The most distinctive residue of this site is a histidine on one of the target's helices, touched by three different side chains of the starting binder. The target is the HTH dtxR-type domain-containing protein from Thermoplasmata. Every structure and every binding effect described here was computed; nothing was measured.

Target sequence: MKKKTVEEYIEVIFSLQHGKEYAHTTDIAKEMNIKPSSVTEMLQKLDNDGFIEYHSYKGAKLTKRGEKIANELEMKHHTIEEFLIMLGVNEKNAKEDACEIEHHVSNETIEHLVHFIESFRKKDRRGQGIKEK

Starting binder, a nanobody: QVQLVESGGGLVQAGGSLRLSCAASGITLRTADSGWYRQAPGKERELVAGIISRNGRTYYADSVKGRFTISRDNAKNTVYLQMNSLKPEDTAVYYCAAKDLIGGFTLYWGQGTQVTVSS

Computed backbone of the complex, before any changes:
């Protein structure tokens, strides 16, 4: 099972759980634009691997292990998206590119990007640096 | 230093409206999950509304759905709560909250603004 596919499910489940305990299978299928039966098969695998707790009629809930991955992906996504916006990439492309790139970068790379962004924001707040979008 | 400053609270009659604002500094709301919480005397702080940075999806407590609307202006670095059809049970201190998704997921809180709904 490919890392990117696992991460995409974790991201979708994490997003759908905001304000509710479970991500329903039909909502996951709609969000990912795939068949509910394919979602059910994947949710069973993710449950077996310890990323989620799956209940056939409630849906999926991230485990602590799944939440850790979700939080790492959130940091990667927003760090990359913000960096691309700082470079002058429009918001639509920055968002789409960040969604793809986040699955293919190390935590080390992201840590360095976070430090760069934070340093740049301090200079920009004091009226120095590159103009924001 | 991160600061969240709420404004727009006050006294309003039942059925009325208020618009709360939360101006953020030291944190960029585009890369933060943000929201509103409230706490009535003698009760625990509860979620009112939130907005997810990644996709802009909003979510609400059942007690406020259809009456309250959360929104965000990234250019002004401000999050809003439009409160319509206010009821006495909406009386509480309203807190802005933001989780910095780049800065280690730190959750920041404002000092709160009082909303009082009279019957």

Residues are numbered sequentially along each chain. The histidine is the target's H78, and the binder's T31, L101 and I102 all lay against it. Around it the target was rich in negative charge, with E11, E74, E82 and E102 all within reach of the binder. The nanobody met this surface with its three variable loops, CDR1, CDR2 and CDR3. Two arginines, R30 in CDR1 and R54 in CDR2, formed salt bridges with the glutamates, while L101, I102 and F105 in CDR3 supplied greasy contacts.

Each candidate below carried one mutation and was compared with the current lead, the best design up to that point.

## Candidate 1: R54M

The mutation R54M, in CDR2, was predicted to be strongly deleterious, so the starting design remained the current lead. In that lead, R54 formed salt bridges with the target's E11, E74 and E102, hydrogen-bonded to H77, and made a backbone hydrogen bond to K95. The model could not place the methionine variant reliably, so its new contacts are unknown. Methionine is long but uncharged, and the likely reason is that it cannot answer three glutamates.

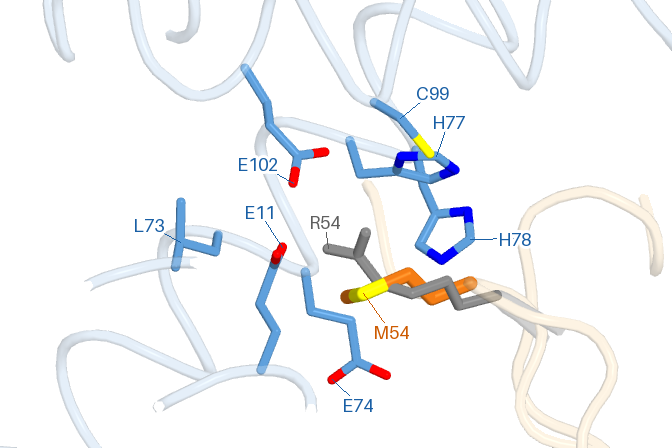
Close-up of R54M, with the old side chain in gray, the new one in orange and target residues including E11, E74, H77 and E102 in blue. The close-ups each come from a single predicted structure, whose polar contacts are dashed; some don't hold up in repeat predictions, and the text doesn't count them.

## Candidate 2: F105E

The mutation F105E, in CDR3, was expected to hurt binding, and the current lead was kept. The binder's F105 had rested against the target's N71 and M75. No trustworthy arrangement emerged for the glutamate. A plausible reason is that a charged side chain is a poor partner for the greasy M75.

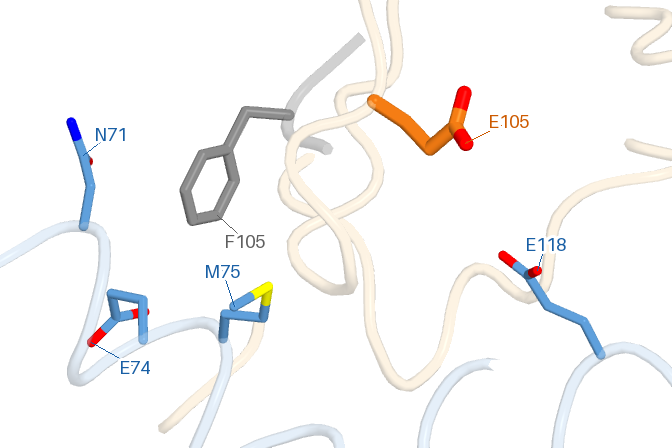
Close-up of F105E, laid onto the earlier design's pose, with target residues N71, E74, M75 and E118.

## Candidate 3: N55G

The mutation N55G, in CDR2, was predicted to diminish binding greatly, leaving the current lead in place. Yet N55 had made only glancing contact with the target's S15 and K95, and the glycine variant had no dependable pose to compare. The lost contacts alone do not explain so large an effect. Glycine makes a chain more flexible, so a less settled loop is one possibility.

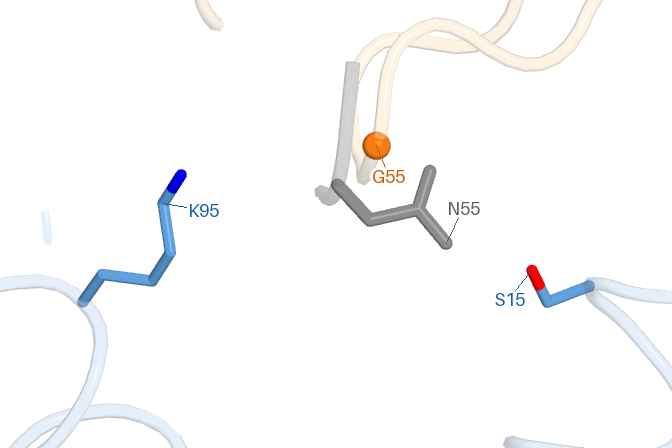
Close-up of N55G, with target residues S15 and K95.

## Candidate 4: T28S

The mutation T28S, in CDR1, was predicted to be neutral, and the current lead was not replaced. T28 had hydrogen-bonded to the target's R121, while S28 made only faint contact with it. Serine keeps the hydroxyl group and loses just a methyl, a small change in chemistry. Since the hydrogen bond faded without a predicted cost, it probably contributed little.

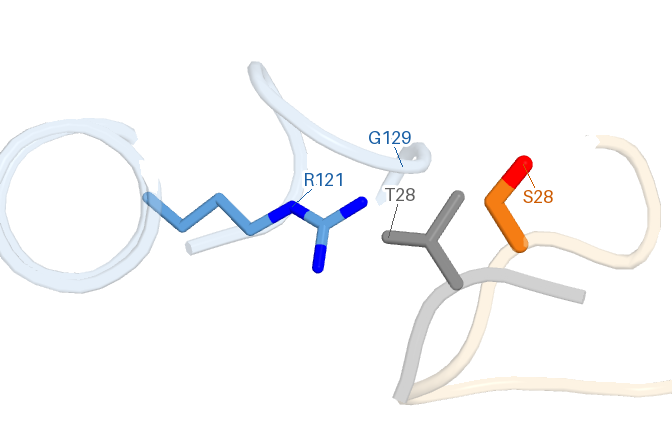
Close-up of T28S, with target residues R121 and G129.

## Candidate 5: R54N

The mutation R54N, in CDR2, had a large negative predicted effect, and the current lead stood. The residue replaced was the arginine that bridged the target's E11, E74 and E102. Asparagine can still form hydrogen bonds, but it carries no charge, which probably matters most among these acids. Its own contacts cannot be described, because the predicted complex was too uncertain.

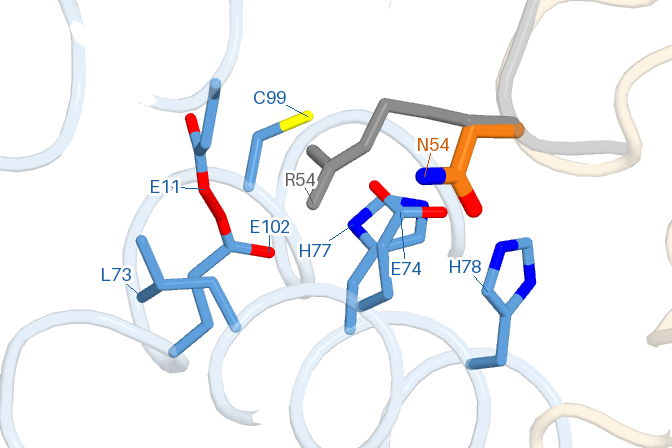
Close-up of R54N, laid onto the earlier design's pose, with target residues including E11, E74, H77 and E102.

## Candidate 6: R54W

The mutation R54W, in CDR2, was predicted to be severely damaging, so the current lead did not change. Tryptophan offers a broad aromatic surface, and the target's H77 lay close to this position. Still, it has no positive charge to replace the salt bridges with E11, E74 and E102, which is the likeliest problem. The modelled position of the variant was not reliable enough to show what W54 touched.

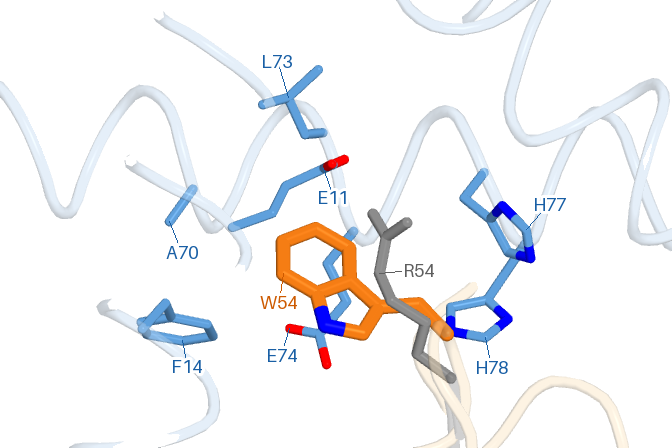
Close-up of R54W, with target residues including E11, F14, E74 and H77.

## Candidate 7: R54T

The mutation R54T, in CDR2, was expected to hurt binding badly, and the current lead carried on. Threonine is short and uncharged, so the salt bridges to the target's E11, E74 and E102 could not be kept. That loss of charge is the probable reason, as it was for methionine, asparagine and tryptophan here. Once more, the variant's pose was too doubtful to read.

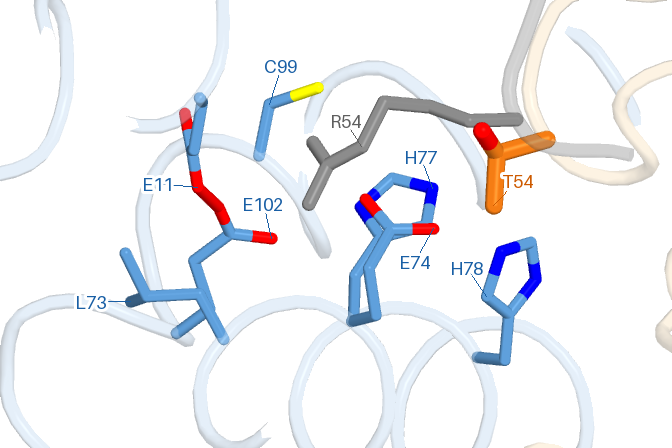
Close-up of R54T, laid onto the earlier design's pose, with target residues including E11, E74, H77 and E102.

## Candidate 8: S53R

The mutation S53R, in CDR2, was predicted to be highly deleterious, and the current lead was retained. S53 had only brushed the target's H78. Arginine might look attractive beside so many glutamates, but it is far larger than serine, and its bulk may have been hard to accommodate. With no confident placement of R53, this remains a guess.

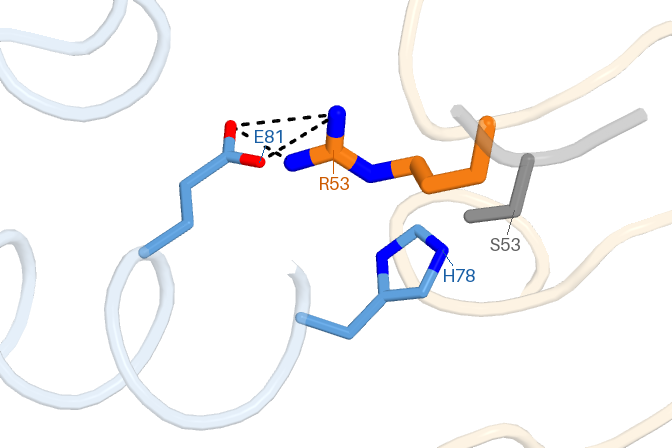
Close-up of S53R, with target residues H78 and E81.

## Candidate 9: R30E

The mutation R30E, in CDR1, was predicted to diminish binding severely, so the current lead was unchanged. R30 had formed a salt bridge with the target's E82 and rested against I85. Glutamate reverses the charge, so attraction to E82 would be expected to become repulsion. The variant's actual contacts could not be assigned with any certainty.

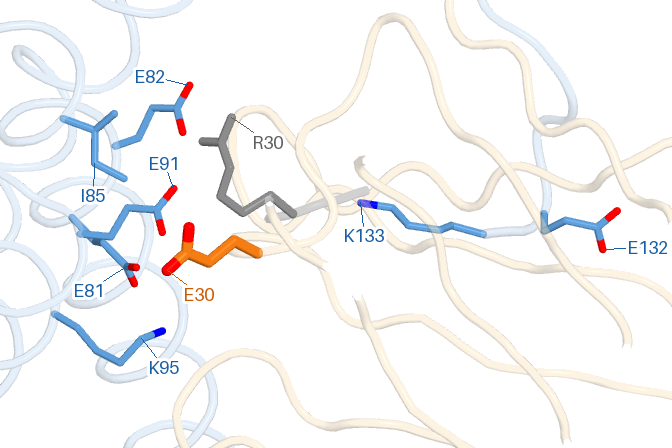
Close-up of R30E, with target residues including E81, E82, I85 and E91.

## Candidate 10: I102Y

The mutation I102Y, in CDR3, had a strongly negative predicted effect, and the current lead was kept. I102 had lain against the target's H78, T79 and E82. Tyrosine is bulkier than isoleucine, and the extra size may not have suited this spot. The prediction did not settle on a pose that could test the idea.

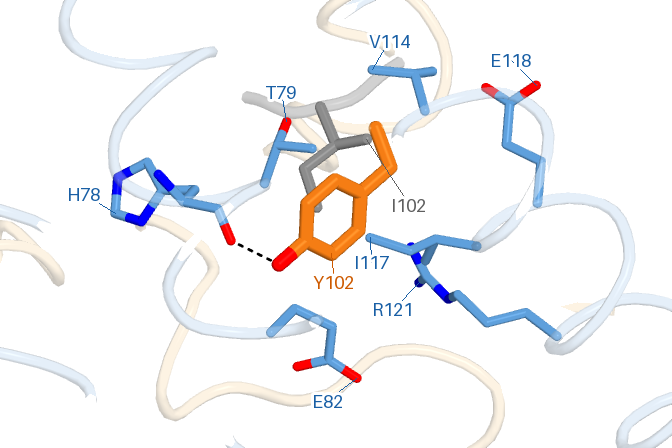
Close-up of I102Y, with target residues including H78, T79, E82 and V114.

## Candidate 11: L101W

The mutation L101W, in CDR3, was predicted to boost binding greatly, and this candidate became the current lead. L101 had touched only H78 on the target. W101 kept that contact and added F14, N71 and E74. Tryptophan's larger aromatic surface plausibly accounts for the wider reach. Elsewhere, the binder's S53 gained a hydrogen bond to H78, while T31 lost its contact with E82.

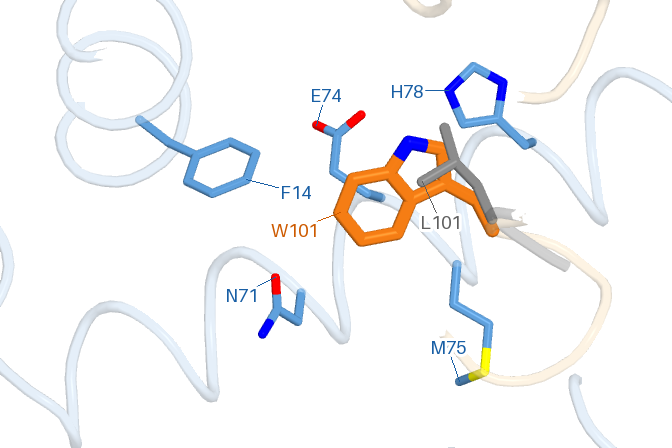
Close-up of L101W, with target residues F14, N71, E74, M75 and H78.

## Candidate 12: I102L

The mutation I102L, in CDR3, now beside W101, was predicted to be deleterious, so the L101W design stayed the current lead. In that lead, I102 touched the target's H78, T79, E82 and V114; L102 kept only T79. R54 gained a contact with E74, evidently not enough to compensate. Leucine is as greasy as isoleucine but branches differently, so side-chain shape probably matters here.

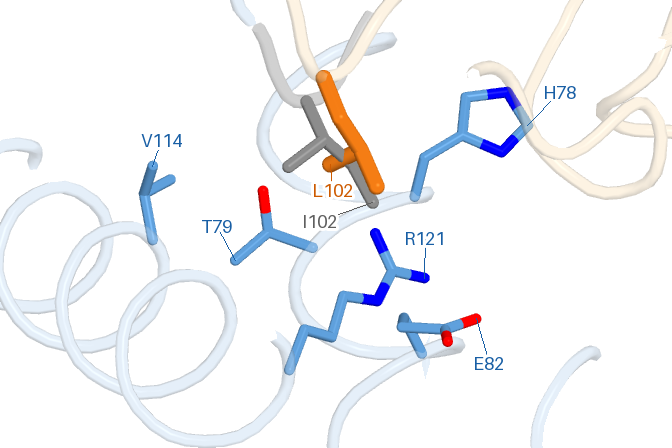
Close-up of I102L in the L101W design, with target residues H78, T79, E82, V114 and R121.

## Candidate 13: F105I

The mutation F105I, in CDR3, was expected to help binding, and this candidate became the current lead. Both F105 and I105 rested against the target's N71 and M75, so the direct contacts do not explain the gain. Isoleucine does keep the greasy character that suits M75. Elsewhere, T31 gained a backbone hydrogen bond to H78 and a contact with E81, and S53 exchanged its hydrogen bond to H78 for a backbone one to K95.

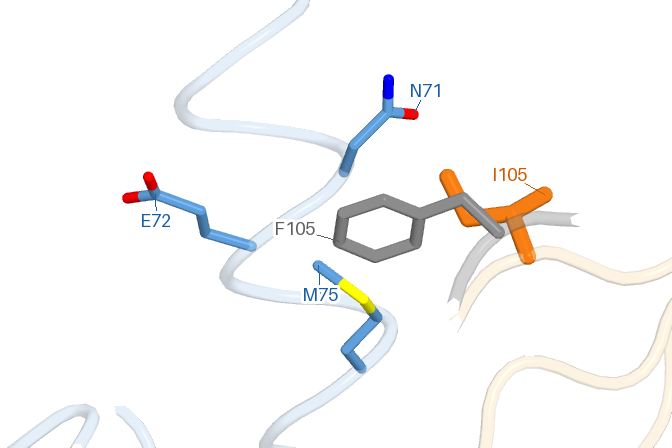
Close-up of F105I, with target residues N71, E72 and M75.

## Candidate 14: I102L

The mutation I102L, in CDR3, now tested alongside I105, was predicted to be damaging, and the F105I design remained the current lead. L102 kept the target's T79 and E82 and gained I117, but lost H78. The backbone hydrogen bonds from T31 to H78 and from S53 to K95 also disappeared, although S53 regained one to H78. As before, leucine's different shape is the likely cause.

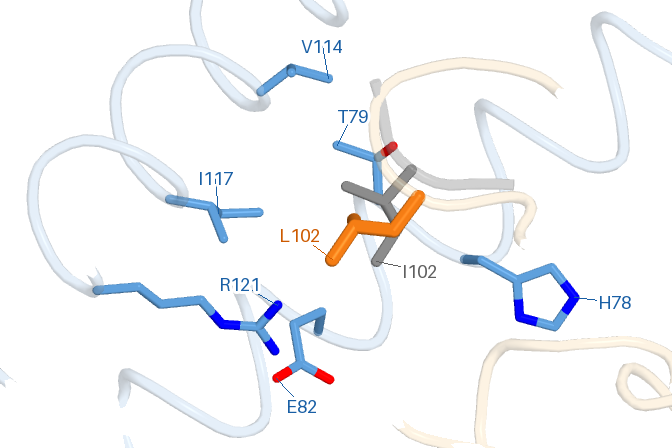
Close-up of I102L in the F105I design, with target residues including H78, T79, E82 and I117.

## Candidate 15: I52L

The mutation I52L, in CDR2, was predicted to be beneficial, and this candidate became the current lead. Isoleucine and leucine both lay against the target's S15 and H18, so the position's own contacts do not account for the improvement. The changes appeared in neighbours: R30 gained a salt bridge with E91, and R57 gained contacts with S15 and L16. The extra charge pairing may have contributed.

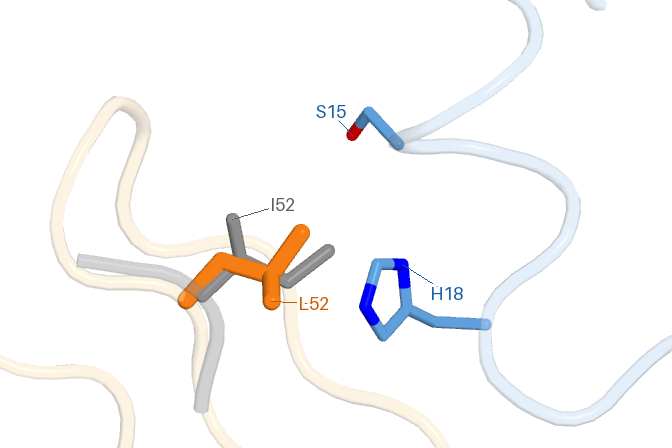
Close-up of I52L, with target residues S15 and H18.

## Candidate 16: G103D

The mutation G103D, in CDR3, was predicted to diminish binding, so the I52L design kept its place as the current lead. G103 had barely met the target's V114, and D103 made no steady contact at all. T31 lost its backbone hydrogen bond to H78, while I102 gained V114. A negative charge near so many glutamates is a plausible handicap.

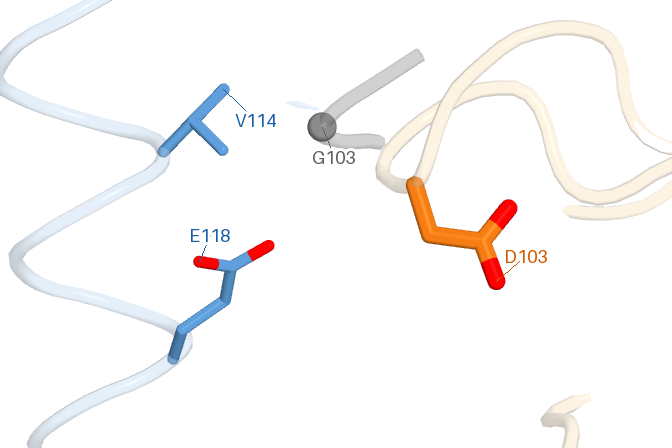
Close-up of G103D, with target residues V114 and E118.

The best design overall was therefore the one from candidate 15, carrying L101W, F105I and I52L. It was predicted to bind far better than the starting design, with a confidently modelled interface.

Final binder: QVQLVESGGGLVQAGGSLRLSCAASGITLRTADSGWYRQAPGKERELVAGILSRNGRTYYADSVKGRFTISRDNAKNTVYLQMNSLKPEDTAVYYCAAKDWIGGITLYWGQGTQVTVSS

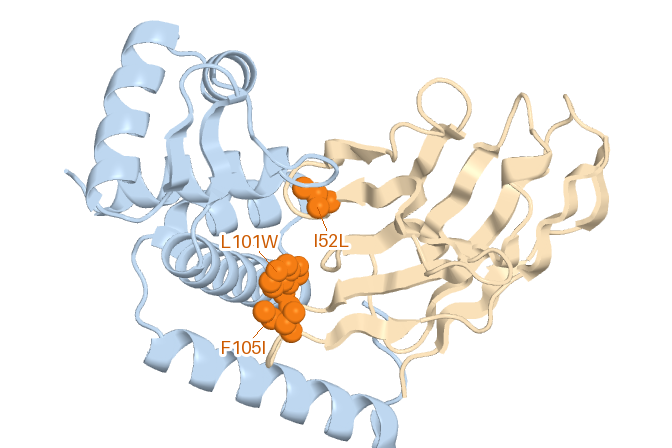
The whole final complex, with the target in pale blue, the binder in pale orange and the side chains that differ from the start as orange spheres.

## What this target wants from a binder

The predictions favor positive charge facing the target's glutamates. Position 54 should stay arginine: methionine, asparagine, tryptophan and threonine were all predicted to be far worse, though lysine was never tried. Position 30 also favors arginine, which paired with E91 in the final model, and reversing its charge was strongly disfavored.

In CDR3, the predictions favor a large aromatic side chain at 101, where tryptophan reached F14, N71, E74, M75 and H78. They favor isoleucine at 102, over both leucine and the bulkier tyrosine. Position 105 wants a greasy residue near N71 and M75, with isoleucine preferred to phenylalanine and glutamate disfavored. In CDR2, leucine was preferred to isoleucine at 52, against S15 and H18, for reasons the direct contacts leave open.

Light contact did not mean freedom to change. The predictions favor keeping serine at 53, asparagine at 55 and glycine at 103, although each rests on a single substitution. Position 28 tolerated serine in place of threonine.

Above all, the predictions advise against adding negative charge: it was disfavored at 30, 103 and 105. The binder's own D33 still sits near the target's E74, a possible weakness that no candidate tested.